Researcher: The target is an element excision factor XisI family protein from Cyanophyceae.

Target sequence: MESRYRYLNILETIIRDYYNWVNDANNDTDEYCLIIDRERGYFLLHSISWEGDRRYDRTMIFVRLKNDKIWIETDETKRGITPDLLQAGIPNTEIVLGFLPPSKRPLSDFALC

Starting minibinder: MDEDFVDFLKDRVKEIIDVFESDDFDIFADEFGDEIRMFYYLAYHIYNLFEKGDEELAIKKLEKFLKLFFKFLKENAN

Folding the sequences together gives this model.
Amino acid sequence: MESRYRYLNILETIIRDYYNWVNDANNDTDEYCLIIDRERGYFLLHSISWEGDRRYDRTMIFVRLKNDKIWIETDETKRGITPDLLQAGIPNTEIVLGFLPPSKRPLSDFALC
Amino acid sequence: MDEDFVDFLKDRVKEIIDVFESDDFDIFADEFGDEIRMFYYLAYHIYNLFEKGDEELAIKKLEKFLKLFFKFLKENAN
Repeated sequence: MESRYRYLNILETIIRDYYNWVNDANNDTDEYCLIIDRERGYFLLHSISWEGDRRYDRTMIFVRLKNDKIWIETDETKRGITPDLLQAGIPNTEIVLGFLPPSKRPLSDFALC
Repeated sequence: MDEDFVDFLKDRVKEIIDVFESDDFDIFADEFGDEIRMFYYLAYHIYNLFEKGDEELAIKKLEKFLKLFFKFLKENAN
């Protein structure tokens, strides 16, 4: 099965589109760091922003390919990545909501692990 | 189940999704934590089931969604 390569391409496309979108709207108070490791299957979008003298440092997106499934570890975007994955044809049984404790994952109808 | 009722339910799921995607809801969503995002993704998945014609499954999952979501809202209300 070539699902790993297909999923890596879908994930990279989605996270780069989000990166480009936030940069297009950027007003110089925010810096976005895009980190992609295809060998390990890690996709991360990080932001650094300033409000006056106060610095904010947060992960916006952390998604990884783990055990042939897509794990949503962090998703702080407004719309979320999961709708984009479903639209790309990835079944709900191939997506794990990693940001939920394992005890709550059965409620979601997505994969458990 | 007749097609008019199925279309009615599908439209209601779309309205739920629209609420989750609204700017007014973002203000409240920050206080609910990660579980509100779970309910949003579940609603989106149910809508996709309607779109694909898996209507009996979609309705079954919608019934479960409504029970869980109203319980969640009650537990997080004043």

All structures and binding outcomes here are predictions from modelled complexes, not measurements.

Is the binder predicted to be worse after Tyr40→Gln?

Modeller: No, it should bind about the same, so the starting design remains the template. On the binder's second helix, Tyr40 packs against target Arg79 and Pro83 and hydrogen-bonds to the Arg79 backbone. Glutamine loses the packing but bonds to the backbones of both Lys78 and Arg79, which may compensate.

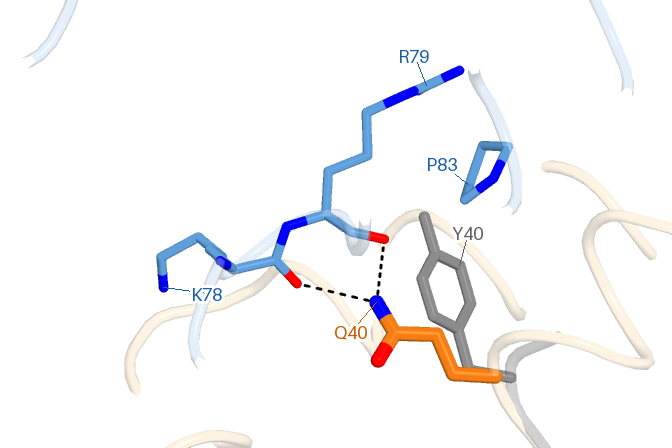
Tyr40→Gln near Lys78, Arg79 and Pro83, with the old side chain gray, the new one orange and target residues blue. The close-ups each come from a single predicted structure, whose polar contacts are dashed; a bond that most other predictions lack is treated as absent in the text.

Researcher: What happens to binding with Arg37→Glu/Met38→Val/Tyr44→Ala?

Modeller: It likely falls sharply. In the template, Arg37 hydrogen-bonds to the backbones of target Asp75 and Thr77, Met38 lies against Leu100, Leu107 and Ser108, and Tyr44 bonds to Arg79 and Gln87. The variant has no reliable modelled pose, so its contacts are unknown and no single mutation can be blamed.

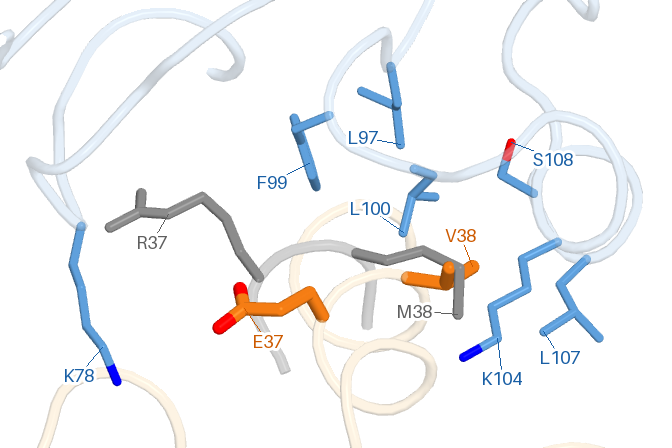
Arg37→Glu and Met38→Val, with target Phe99, Leu100, Leu107 and Ser108.

Researcher: Is Glu21→Ser/Tyr41→Phe/Leu42→Phe a poorer binder?

Modeller: No, it is predicted to be better, and becomes the template. Position 21, on the first helix, trades a salt bridge to target Arg79 for a backbone hydrogen bond to Lys78. Phe41 loses the bond to target Asp75 but stays in the pocket lined by Thr82, Pro83, Leu97, Phe99 and Phe110. Phe42 rests on Ser108 and Asp109, which leucine only grazed. Binder Lys64 also gains a salt bridge to Asp109. The credit can't be divided yet.

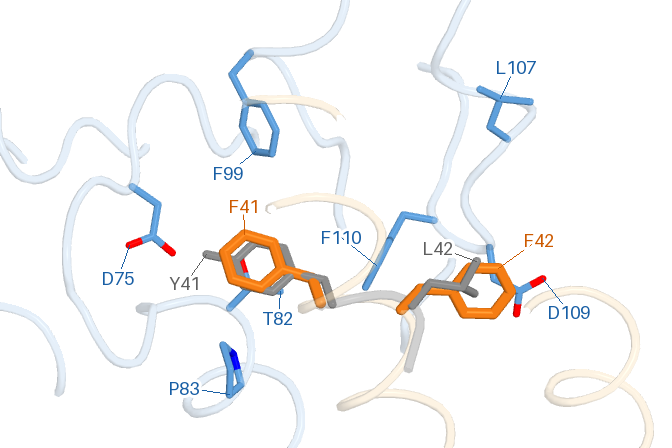
Tyr41→Phe and Leu42→Phe, with target Asp75, Phe99, Asp109 and Phe110.

Researcher: Is Glu35→Arg/Arg37→Met/Tyr44→His likely to hurt the interaction?

Modeller: Yes, it likely does. Glu35 pairs with target Lys104, whereas arginine puts like charges together. Met37 still touches Phe99 but loses the bond to the Asp75 backbone, and His44 keeps Pro83 but loses the bond to Arg79. Any of these could contribute.

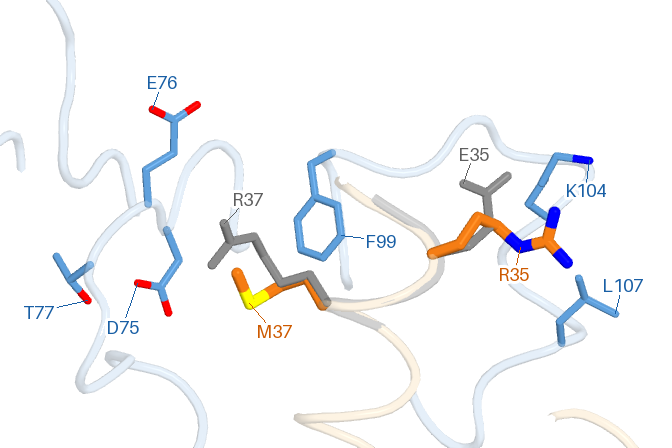
Glu35→Arg and Arg37→Met, with target Asp75, Phe99 and Lys104.

Researcher: Is Phe41→Tyr likely to strengthen binding?

Modeller: No, it's probably neutral, and Phe41 stays. The hydroxyl restores the hydrogen bond to target Asp75, perhaps only repaying the cost of taking a polar group out of water. This suggests the earlier gain came from position 21, 42 or both.

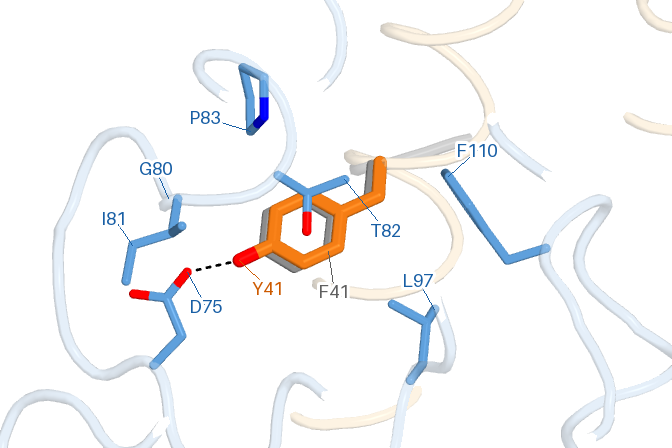
Phe41→Tyr, with target Asp75, Thr82, Pro83 and Leu97.

Researcher: Where does Phe42→Met land relative to the template?

Modeller: Above it in predicted binding, so Met42 is carried forward. Methionine keeps target Ser108 and gives up Asp109. Lys64, on the binder's third helix, now packs on Asp109 and hydrogen-bonds to the Leu107 backbone. Some other contacts disappear, but the slimmer, flexible side chain may let this loop settle more comfortably.

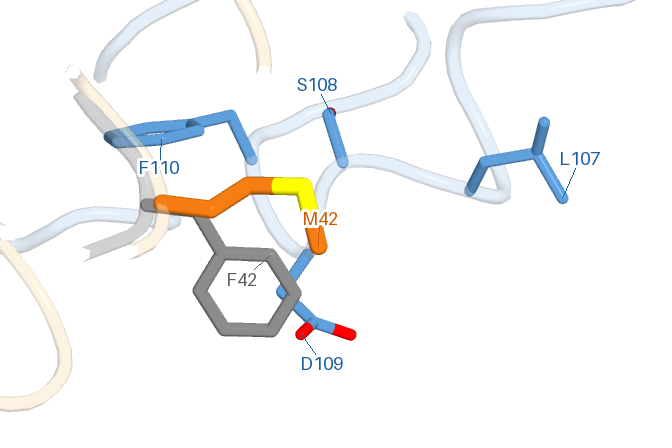
Phe42→Met beside target Leu107, Ser108, Asp109 and Phe110.

Researcher: With Met42 in place, is the binder worse after Phe41→Tyr?

Modeller: No, it is predicted to bind about the same, and the template is unchanged. Both rings contact the same target pocket, and the extra bond to Asp75 again brings no clear benefit.

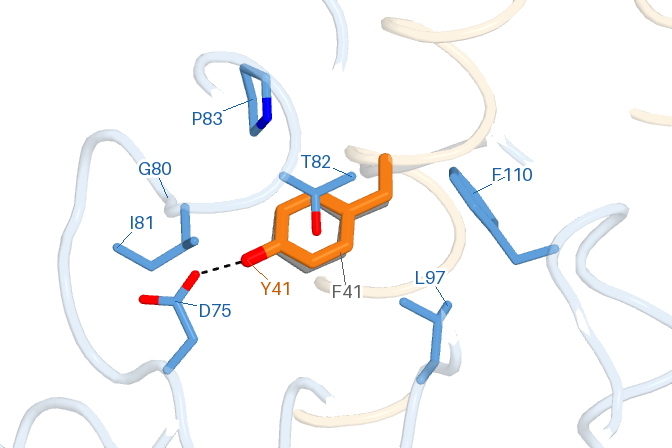
Phe41→Tyr, with target Asp75, Pro83, Leu97 and Phe110.

Researcher: What happens with Phe41→Arg?

Modeller: Binding likely drops a long way. Arginine forms a salt bridge with target Asp75 and a hydrogen bond to Thr82, but loses the packing on Gly80 and Pro83. Those polar contacts probably can't pay for removing the ring and placing a charge among Leu97, Phe99 and Phe110.

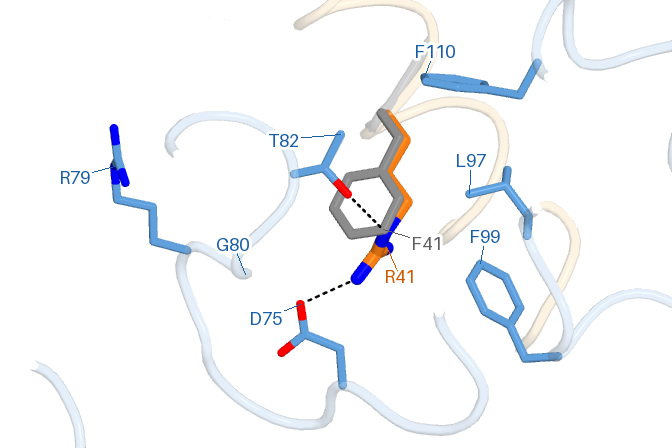
Phe41→Arg, with target Asp75, Thr82, Leu97, Phe99 and Phe110.

Researcher: Is the Ser21→Leu variant a poorer binder?

Modeller: No, it is predicted to be a better one, and is the new template. Leucine keeps the backbone hydrogen bond to target Lys78 and adds packing against it, plausibly because lysine's long hydrocarbon stem suits a nonpolar neighbour. Binder Tyr40 also regains Pro83, and Tyr44 regains its bond to Gln87.

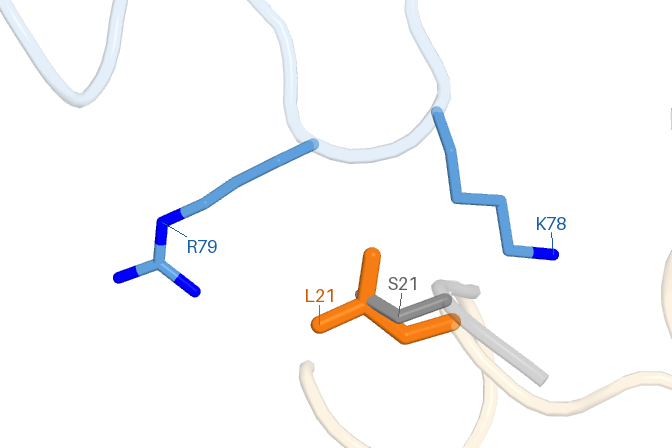
Ser21→Leu beside target Lys78 and Arg79.

Researcher: Would Met38→Ile/Tyr40→Lys/Leu68→Pro hurt the interaction?

Modeller: Yes, it likely hurts badly. No trustworthy pose emerges, so I can only infer why. Branched isoleucine may not fit where Met38 meets target Leu100, lysine replaces a ring beside positively charged Arg79, and proline could break the binder's third helix where Leu68 touches target Leu107.

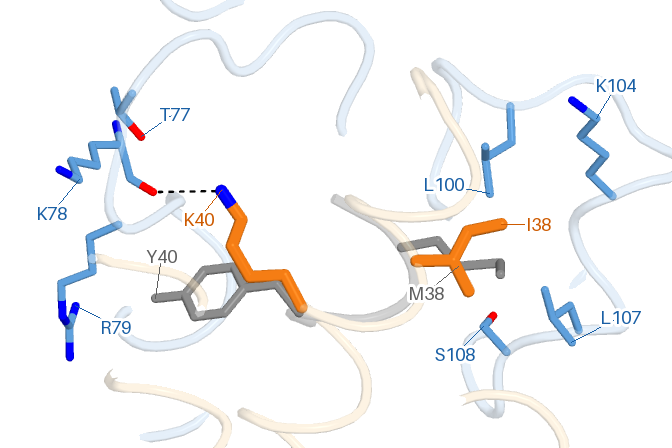
Met38→Ile and Tyr40→Lys, with target Arg79, Leu100 and Leu107.

Researcher: Is Lys61→Glu likely to strengthen binding?

Modeller: No, it probably weakens it. Lys61, on the third helix, forms a salt bridge with target Asp109, and glutamate turns that attraction into repulsion. Binder Met42 and Lys64 also lose contacts with Leu107, suggesting the disturbance spreads along the loop.

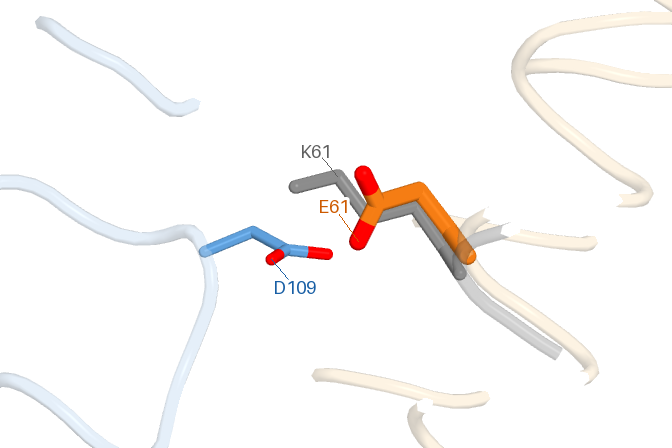
Lys61→Glu beside target Asp109.

Researcher: Where does Phe20→Gln/Phe41→Tyr/Lys64→Gln land?

Modeller: Below the template in predicted binding. Gln64 loses the salt bridge to target Asp109 and the bond to the Leu107 backbone, while Gln20 loses a glancing contact with Lys78. Tyr41 bonds to Asp75 and was neutral alone, so I suspect position 64, though Phe20 could also support the binder's fold.

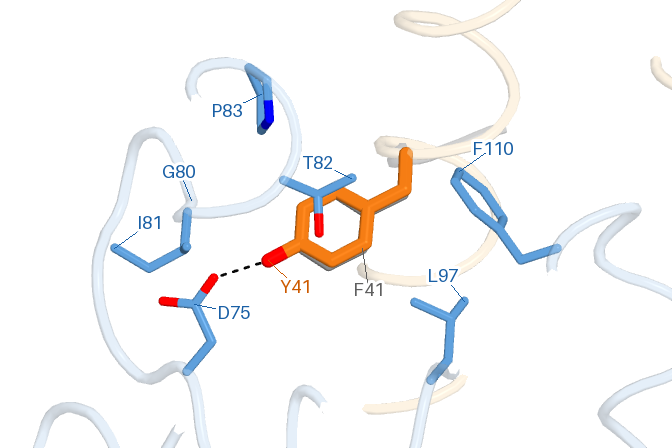
Phe41→Tyr, with target Asp75, Thr82, Leu97 and Phe110.

Researcher: Is the binder worse after Leu21→Glu/Met42→Phe/Asn48→Asp?

Modeller: Yes, it is predicted to bind far worse. Glu21 only brushes target Lys78, despite their opposite charges. Phe42 shifts contact from Leu107 to Asp109, and binder Lys64 loses its bond to the Leu107 backbone. Asp48, like asparagine, hardly reaches Leu86. Removing two residues that each helped alone probably accounts for much of the drop.

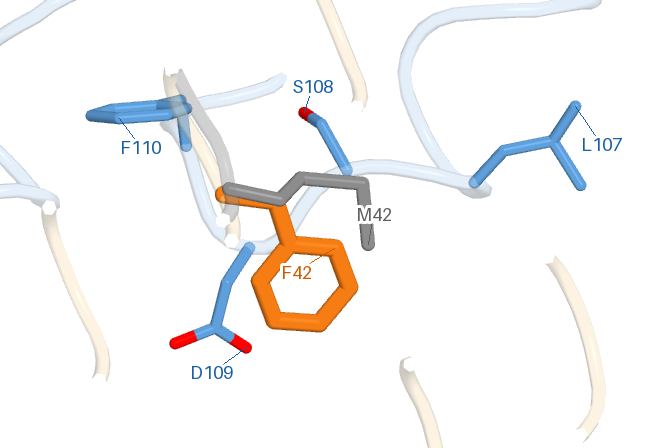
Met42→Phe beside target Leu107, Ser108 and Asp109.

Researcher: What happens to binding with Glu35→Asp/Phe41→Tyr/His45→Tyr?

Modeller: It likely goes up, and all three mutations enter the template. Asp35 keeps the salt bridge to target Lys104. Tyr41 bonds to Asp75, with which binder Arg37 now forms a salt bridge. Tyr45 keeps histidine's contacts with Leu86 and Asn92, and its larger ring also reaches Asp109. That is a plausible source of the gain, but no variant isolates it.

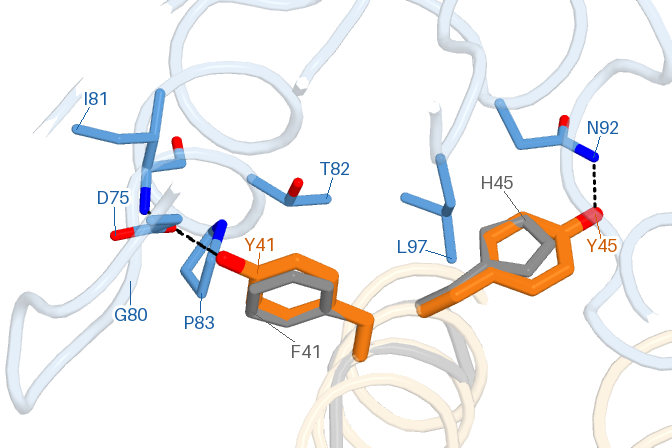
Phe41→Tyr and His45→Tyr, with target Asp75, Pro83 and Asn92.

Researcher: Is Phe28→Tyr/Asn48→His/Lys61→Arg a poorer binder?

Modeller: No, it is predicted to be equivalent, so the template stands. Arg61 preserves the salt bridge to target Asp109, suggesting either positive side chain serves. His48 adds packing on Leu86 without evident benefit, and position 28 has no lasting target contact either way.

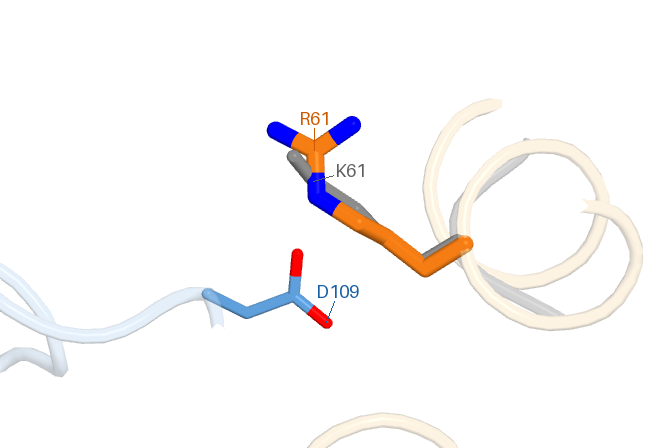
Lys61→Arg beside target Asp109.

Researcher: Is Asp34→Asn/Tyr40→Ala/Tyr41→Met likely to hurt?

Modeller: Yes, it likely does. Asn34 adds a bond to the backbone of target Phe99, but Ala40 leaves Arg79 and Pro83 behind. Met41 keeps Thr82, Leu97 and Phe110 while losing Asp75, Gly80, Pro83 and Phe99. Binder Arg37 also loses its salt bridge. Losing both rings probably outweighs the new bond.

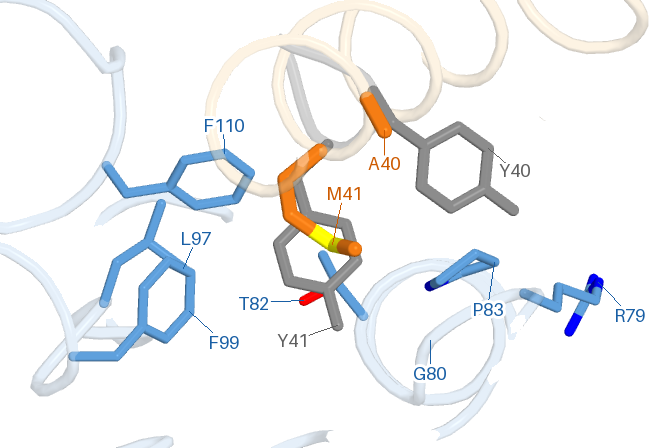
Tyr40→Ala and Tyr41→Met, with target Arg79, Pro83, Leu97 and Phe99.

Researcher: Is Asp24→Tyr/Phe25→Leu/Ala77→Ile likely to strengthen binding?

Modeller: No, it's probably neutral and isn't kept. These binder positions lie essentially outside the interface, with Leu25 just grazing target Lys78. Binder Arg37 loses its salt bridge to Asp75 at no apparent cost, so that pairing may be dispensable.

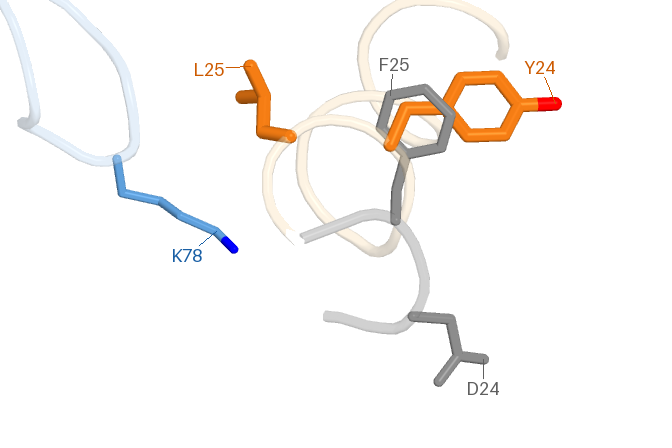
Asp24→Tyr and Phe25→Leu near target Lys78, with the old binder laid onto the new pose.

Researcher: Where does Leu73→Ile land?

Modeller: On par in the predictions, and Leu73 stays. This is a conservative swap on the binder's third helix, where neither side chain steadily touches the target.

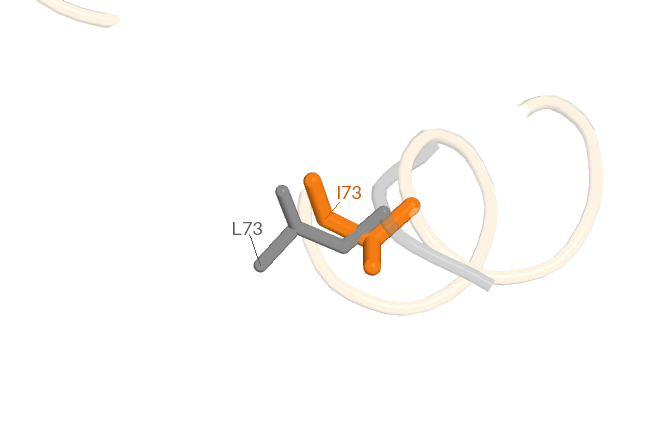
Leu73→Ile, with no target residue close enough to draw.

Researcher: Is the binder worse after Asp26→Glu/Asn48→His/Glu51→Gln?

Modeller: No, it should bind about the same, leaving the template as it is. Glu26 loses the salt bridge to target Lys78, but binder Asp23 picks one up, perhaps compensating. His48 again packs on Leu86, and position 51 still only skims Gln87.

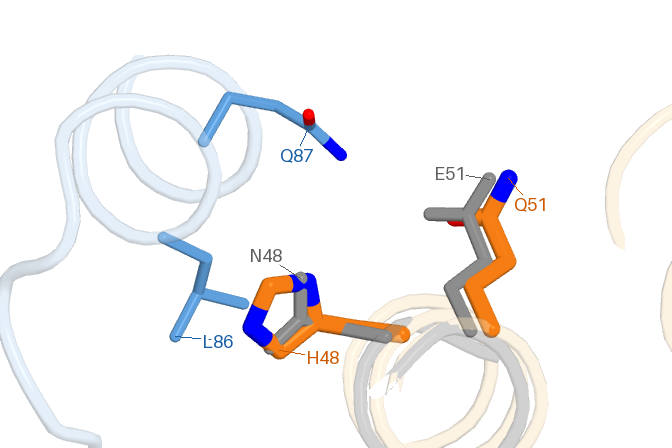
Asn48→His and Glu51→Gln beside target Leu86 and Gln87.

Researcher: Which design is best overall?

Modeller: The current template, which is predicted to bind far better than the start and has a confidently modelled interface. Its net mutations are Glu21→Leu/Glu35→Asp/Leu42→Met/His45→Tyr, with position 41 back at its original tyrosine.

Final sequence: MDEDFVDFLKDRVKEIIDVFLSDDFDIFADEFGDDIRMFYYMAYYIYNLFEKGDEELAIKKLEKFLKLFFKFLKENAN

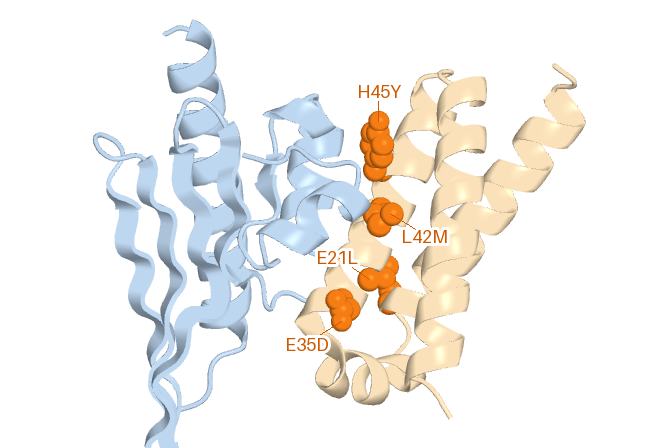
The final complex, with the target pale blue, the binder pale orange and side chains that differ from the start as orange spheres.

Researcher: What does this target want from a binder?

Modeller: The predictions favor an interface carried by the binder's second helix, with tyrosine or phenylalanine at 41 in the target pocket around Pro83, Leu97, Phe99 and Phe110. They favor flexible methionine at 42 against the Leu107 loop, and nonpolar leucine at 21 against Lys78. Position 40 accepts tyrosine or glutamine, both able to bond to the target backbone.

Charges should complement the target: lysine or arginine at 61 facing Asp109, and probably lysine at 64 and an acid at 35 facing Lys104. Binder Arg37, Met38, Tyr44 and Tyr45 look worth keeping, though that evidence comes from combined mutations.

The predictions argue against arginine in the aromatic pocket, like charges across the interface and, less directly, stripping out the central rings or putting proline in the third helix. Changes at the rim, such as 48 and 51, or away from the target seem to offer little.